The target was a bacterial serine acetyltransferase, the enzyme that acetylates serine on the way to cysteine. The site lay on the helices near its N-terminus, a largely hydrophobic surface with both aliphatic and aromatic side chains.

Target sequence: MRLARLIGHLFMGGVQPRVLAHMKLMLRARQQGHMSLARWISARMQLKYGVFISEKSNISSSLRLKHPVGVVIGEGVTIGENVVVYQNVTIGGARMGDSTSNSYPSVGRNTVIFAGAVLAGKINVGQNCIIGANAVVLDDVPDGCTAVGVPARIIRRPEQAQEEG

Starting minibinder, 91 residues: DDRDDRDDRDDRDDRDLRRELARLVEKLKKVKPKDPEAKALQKLAAELYERYGLDAFPGIYIAVLLAFAGDKLAKEFIRFARKYDKVMERR

Computed backbone of the complex, before any changes:
Amino acid sequence: MRLARLIGHLFMGGVQPRVLAHMKLMLRARQQGHMSLARWISARMQLKYGVFISEKSNISSSLRLKHPVGVVIGEGVTIGENVVVYQNVTIGGARMGDSTSNSYPSVGRNTVIFAGAVLAGKINVGQNCIIGANAVVLDDVPDGCTAVGVPARIIRRPEQAQEEG
Amino acid sequence: DDRDDRDDRDDRDDRDLRRELARLVEKLKKVKPKDPEAKALQKLAAELYERYGLDAFPGIYIAVLLAFAGDKLAKEFIRFARKYDKVMERR
Repeated sequence: MRLARLIGHLFMGGVQPRVLAHMKLMLRARQQGHMSLARWISARMQLKYGVFISEKSNISSSLRLKHPVGVVIGEGVTIGENVVVYQNVTIGGARMGDSTSNSYPSVGRNTVIFAGAVLAGKINVGQNCIIGANAVVLDDVPDGCTAVGVPARIIRRPEQAQEEG
Repeated sequence: DDRDDRDDRDDRDDRDLRRELARLVEKLKKVKPKDPEAKALQKLAAELYERYGLDAFPGIYIAVLLAFAGDKLAKEFIRFARKYDKVMERR
């Protein structure tokens, strides 16, 4: 998308298009080495829309925010392509708040994270996963699995466990 | 009346910001863009200012920094952004 059109979206449409425009502009600023601008855009998203996406996160521009209110994506978080995130989702660093240990979540492509879920610490959520609403994910989630509950437990496909001699 | 004094200060701050932004936008119009994208961003920033004035500063700021990084005009816009943020923080 051309920068001019993207900047225009800051003034048009509802909250979701405006937040997505801010996110994409922040990522473009970071890509161009304009970290002060990226930080400024991140702060503006927080002040205007109640959305925190760290300028130090490593997220794909294809991230979809279905209802962006209350979303928190912290420093160091990695989010792959075509991930979907609902409202009030928190994805952030170490469970103890220790950023010095490089303890950040990663989320694989095509994963869907439903409203209110918390992904915390040095965890790898694989591709094509489903993170249930209000789940608290503190451990890795293998590809294709569903995580639900507090603390989250993994639901695996029955076919993956079956093998005939 | 403390309320009246606050209203006068807010009006004065707005006039100062508007005057300074107008000056910066006039400088922006005179900068030679390095490529077609920078030219498009320059035109957009001027149009945003014409339509929305001070309210468009966030869009103007982003456009200028992406189009004219390294130019002395960008540094002037960065300094203005700090002043703008301080005024808006008090509200």

Every structure and binding outcome here was computed, and none was checked by experiment.

In the starting model, binder helix 2 laid Glu37, Leu41, Leu44 and Leu48 along the target's Leu3, Ala4, Ile7 and Phe11. On binder helix 3, Pro58, Tyr61 and Ile62 gathered around target Trp40, while Leu65 and Leu66 met target Leu37. Helix 4 added a hydrogen bond from Asp85 to the same tryptophan. Each step made one or two swaps in the binder, always working from the best design so far.

The G59W variant, modelled with the target, was seemingly a weaker binder. Gly59, on helix 3, had only grazed target Ile7, Leu10 and Phe11, and with tryptophan there the binder could not be placed reliably. The glycine probably allowed a close approach that left no room for an indole.

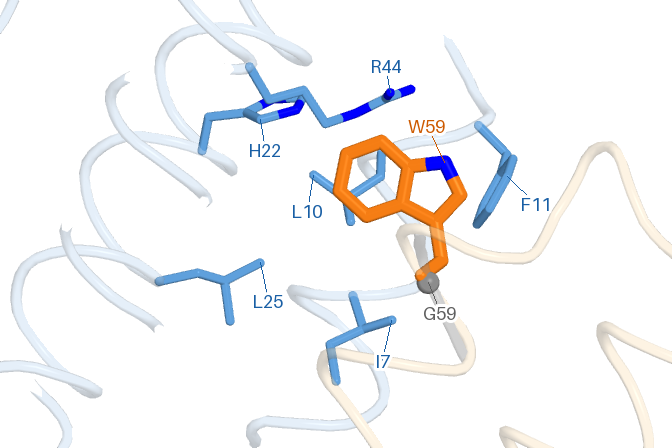
G59W laid onto the earlier pose, with the old residue gray, the new one orange and target residues, including Ile7, Leu10 and Phe11, blue. In every panel, a dashed line is a polar contact in that particular model; the text counts only contacts that most of the models share.

Judged against the starting design, L48I diminished predicted binding. Leu48 had rested against target Phe11, whereas the variant found no convincing fit. Isoleucine is just as hydrophobic but branches nearer the backbone, so shape seemed to matter here.

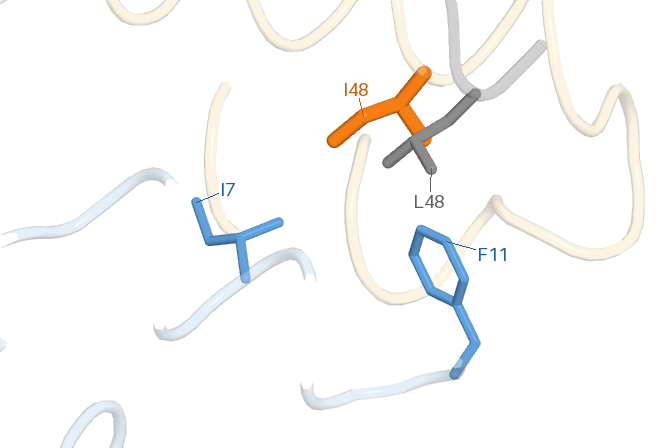
L48I beside target Ile7 and Phe11.

With E37F+I62L present, the binder's hold was predicted to loosen. Glu37 had touched target Leu3, and Ile62 had nestled among target Ile7, Leu25, Trp40 and Ile41. No dependable complex emerged. Reshaping so enclosed a side chain as Ile62 may have been costly, but either swap could have been responsible.

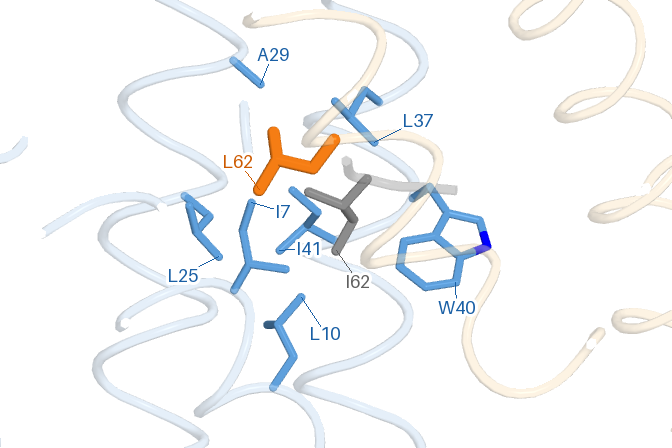
I62L among target Ile7, Leu25, Trp40 and Ile41.

Modelled in the complex, P58V appeared to bind more weakly. The proline ring had lain against target Trp40 and Arg44, and with valine the docking became uncertain. Proline is compact and suits the first turn of a helix, and either property might have been missed.

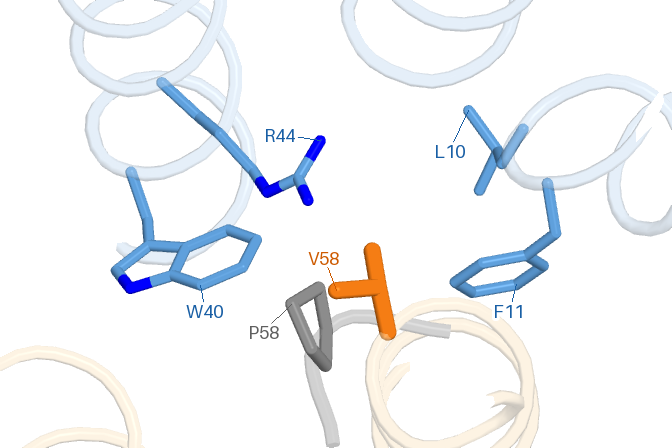
P58V near target Trp40 and Arg44.

Compared with the start, L44Y reduced computed binding. Leu44 had fitted against Ala4 and Ile7 on the target's first helix, and the variant had no well-defined position. A long, rigid phenol was probably too much for that space between helices.

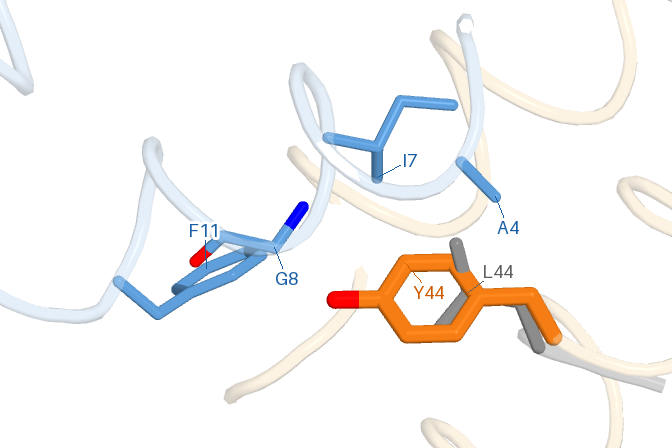
L44Y facing target Ala4, Ile7, Gly8 and Phe11.

Once L66A was in place, the modelled grip slackened. Leu66, late in helix 3, had bridged target Leu3, Ala29 and Leu37. A methyl group could hardly span that gap, which may be why the binder no longer settled into a clear orientation.

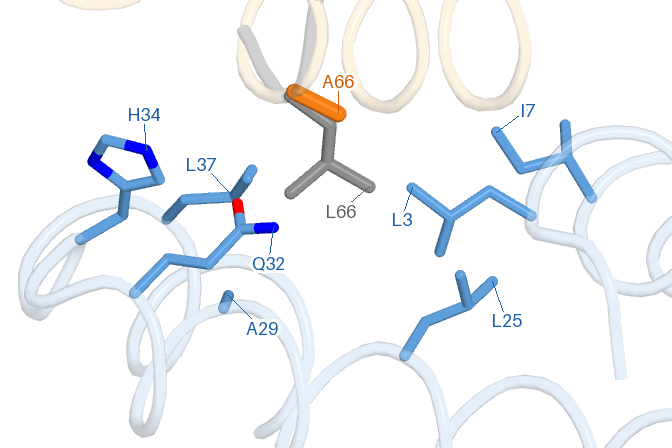
L66A laid onto the earlier pose, near target Leu3, Ala29 and Leu37.

The E37L+L41K variant also looked like a weaker binder in the model, and its placement was unreliable. Both original residues had touched target Leu3, with Leu41 reaching Ala4 as well. A charge against that nonpolar patch was a plausible cause, though the lysine was not tested alone.

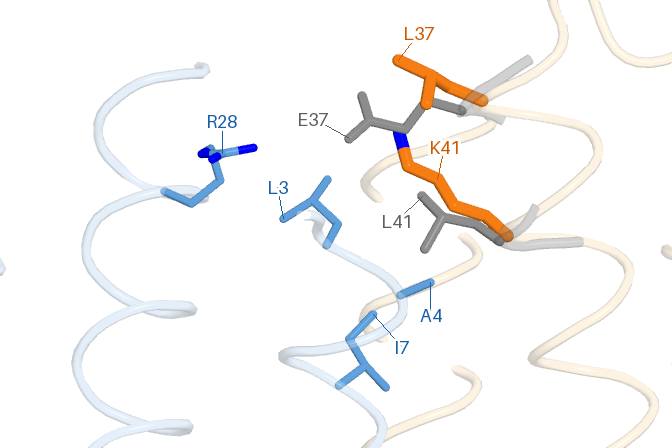
E37L+L41K laid onto the earlier pose, near target Leu3, Ala4, Ile7 and Arg28.

Against the starting design, still the best so far, L66V lowered predicted binding. The leucine's contacts with target Leu3, Ala29 and Leu37 gave way to an ill-defined complex. Like alanine, valine presumably lacked the reach.

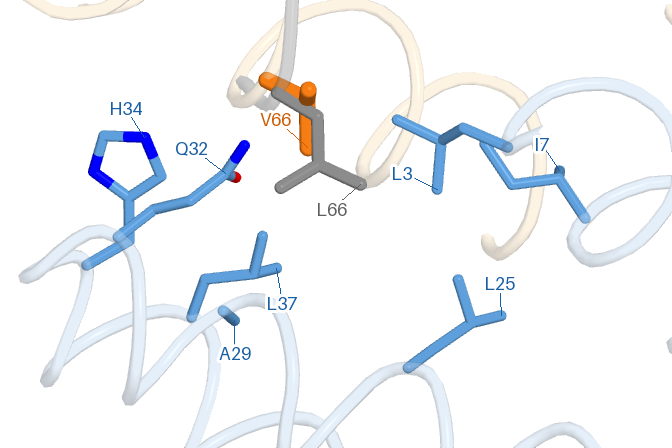
L66V amid target Leu3, Ala29 and Leu37.

With L66F+D85Q, the hold was predicted to tighten greatly, and both swaps were carried forward. Phe66 kept the leucine's partners and added target Arg28, Gln32 and His34, as though the flat ring filled a hollow that leucine had only partly occupied. Gln85 preserved the hydrogen bond to target Trp40, and its longer side chain also lay against the indole.

Elsewhere, binder Tyr52 met target Phe11, while target Trp40 gained a contact from binder Phe57 and a hydrogen bond with the backbone of Ala81. Binder Glu37 let go of target Leu3, and Ile62 of Trp40. Because the swaps arrived together, the gain could not be assigned to either.

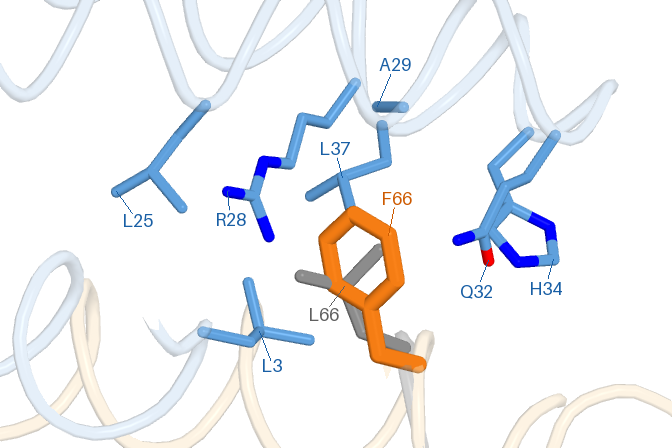
L66F surrounded by target Leu3, Arg28, Ala29, Gln32, His34 and Leu37.

The Y52R variant, modelled on this new background, seemed to bind about as well and was not kept. Arginine touched target Phe11 from helix 2 just as tyrosine had, suggesting that its long side chain could stand in for the ring.

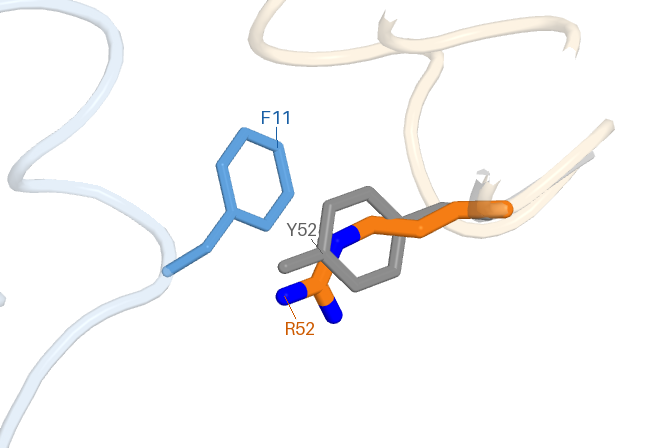
Y52R next to target Phe11.

Judged against the best design so far, L48M weakened predicted binding. Methionine retained target Phe11 and even reached Ile7, so the contacts did not explain the loss. Taken with L48I, it suggested a preference for leucine's particular shape.

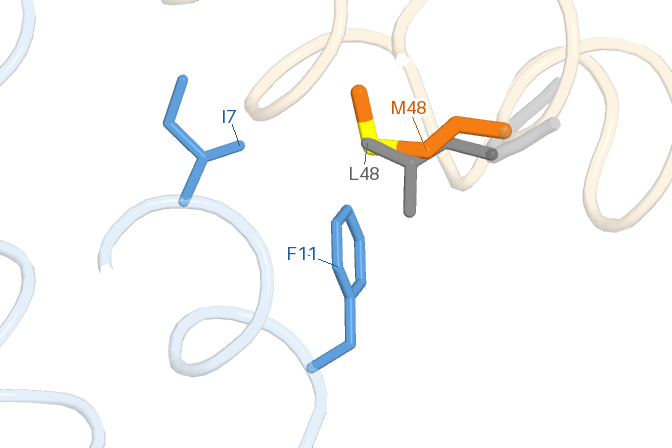
L48M beside target Ile7 and Phe11.

With F66W+M88V present, the computed hold loosened sharply. Trp66 kept all the phenylalanine's partners and hydrogen-bonded to target Gln32, while on helix 4 Val88 lost the methionine's faint contact with target Leu47. Binder Ile62 regained target Trp40, and Glu89 formed a salt bridge with target Arg44, but binder Leu41, Phe57 and Tyr61 parted from target Ala4, Trp40 and Leu37, respectively. The larger ring may have disturbed the surrounding fit, although the valine could have contributed.

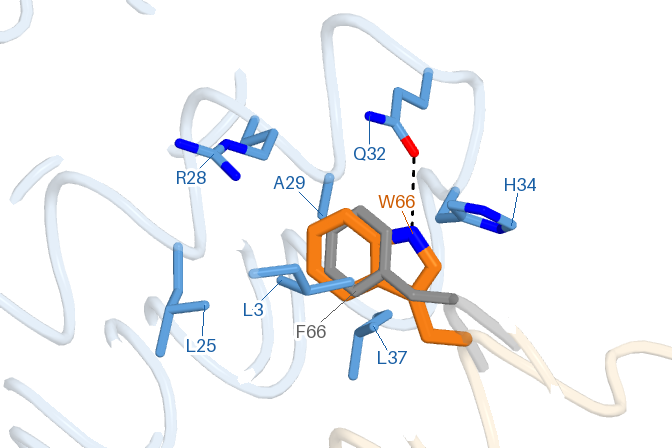
F66W among target Leu3, Arg28, Gln32, His34 and Leu37.

In the model, P58W+M88I was apparently a far weaker binder, with no trustworthy arrangement on the target. Pro58 had sat against target Trp40 and Arg44, whereas Met88 had only skimmed Leu47. That difference and the earlier P58V result made the loss of proline the likelier, though unproven, cause.

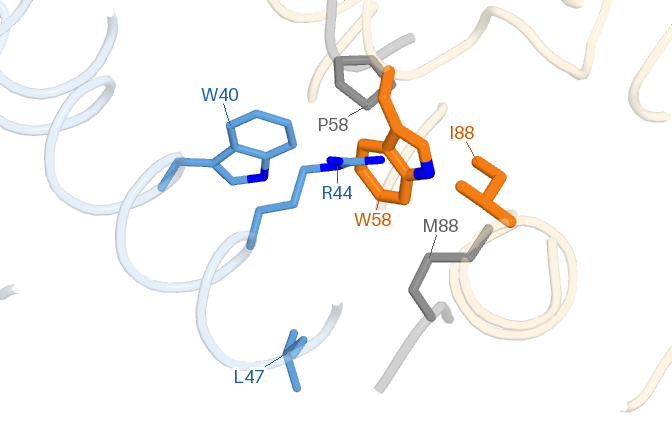
P58W+M88I with target Trp40, Arg44 and Leu47.

Relative to the best design so far, I78M improved predicted binding and was kept. This helix 4 position made only glancing contact with target Ser36 both before and after, so the contacts offered no explanation for the gain.

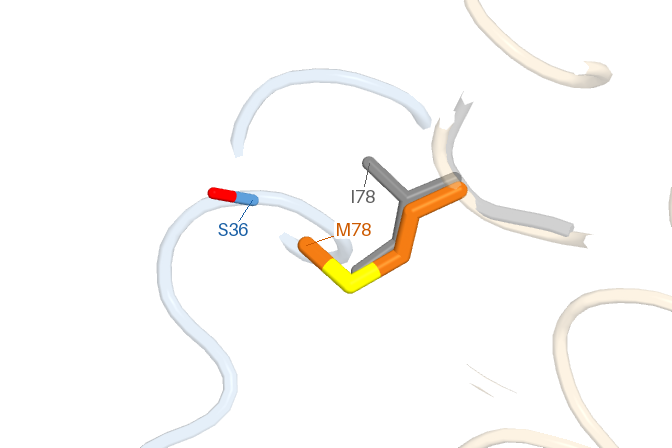
I78M near target Ser36.

Given L41Q+L48I, the binder's grip was expected to be much looser. Gln41 still touched target Leu3 and Ile48 still touched Phe11, but binder Phe66 lost target Leu37. L48I had already been unfavorable alone, and a polar amide against the target's leucine may have added to the cost.

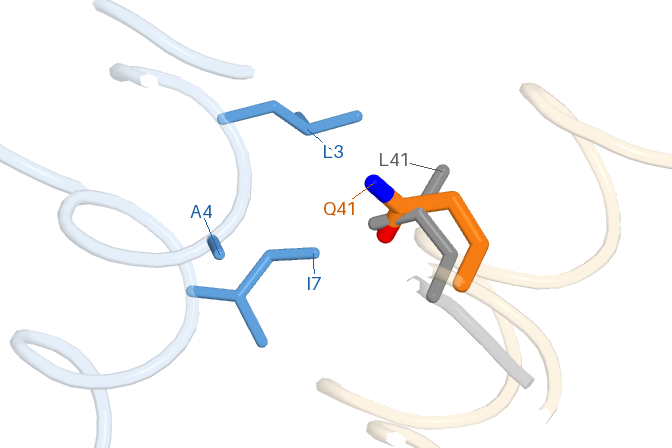
L41Q facing target Leu3, Ala4 and Ile7.

The modelled A56M+F66M variant seemed a much weaker binder. Met66 held on to target Leu3, Arg28 and Ala29 but gave up Gln32, His34 and Leu37. Early in helix 3, where alanine had scarcely reached target Phe11, Met56 now pressed against it, as did Pro58, while binder Leu48 and Tyr52 lost it. An underfilled hollow and competition for that ring could each have hurt.

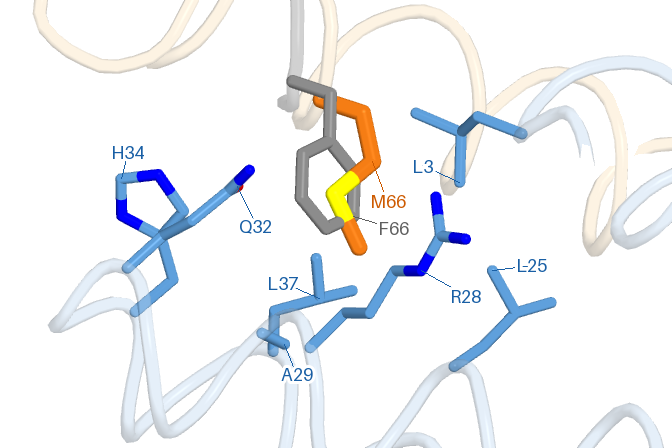
F66M amid target Leu3, Arg28, Ala29, Gln32, His34 and Leu37.

Set against the best design so far, A81Y greatly diminished predicted binding. Ala81, on helix 4, had lain against target Trp40 and hydrogen-bonded to it through the backbone, and the tyrosine variant could not be docked with any certainty. So close an approach probably required a small side chain.

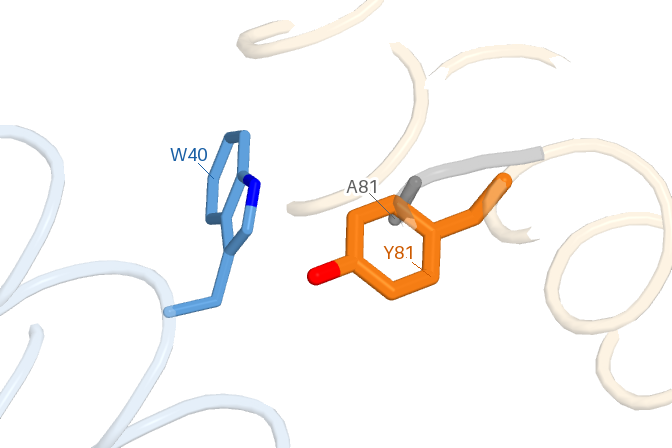
A81Y beside target Trp40.

The best design overall carried L66F+I78M+D85Q. It had a confidently modelled interface and was predicted to bind far better than the start.

Final sequence: DDRDDRDDRDDRDDRDLRRELARLVEKLKKVKPKDPEAKALQKLAAELYERYGLDAFPGIYIAVLFAFAGDKLAKEFMRFARKYQKVMERR

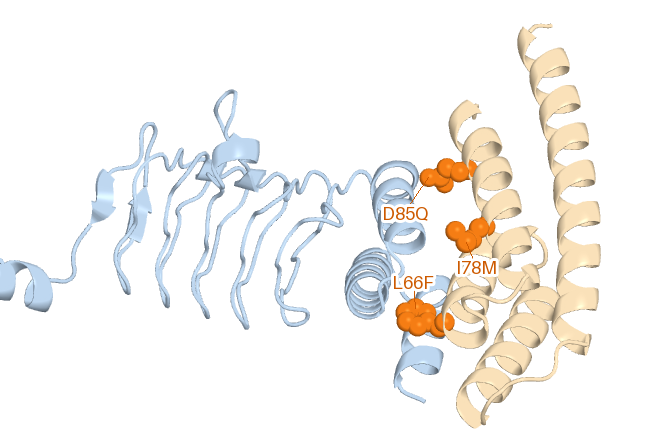
The final complex, with the target pale blue, the binder pale orange and the side chains changed by L66F+I78M+D85Q as orange spheres.

For this target, the predictions favored a closely fitted hydrophobic face. On binder helix 3, that meant phenylalanine at 66, in the hollow lined by target Leu3, Arg28, Ala29, Gln32, His34 and Leu37, with aliphatic Ile62 and Leu65 alongside. Target Trp40 was best enclosed by the binder's aromatic Phe57, Tyr61 and Tyr84, compact Pro58 and Ala81, and Gln85, whose contribution was never separated from that of Phe66. On helix 2, leucines at 41, 44 and 48 suited the target's stripe of Leu3, Ala4, Ile7 and Phe11. Binder position 52 accepted tyrosine or arginine, and methionine was preferred to isoleucine at 78 for no evident reason.

The predictions argued against bulky rings at binder positions 44, 59 and 81, against replacing Pro58 or Leu48, and against short side chains at 66. On the less certain evidence of paired swaps, they also disfavored polar residues at 41 and tryptophan or methionine at 66.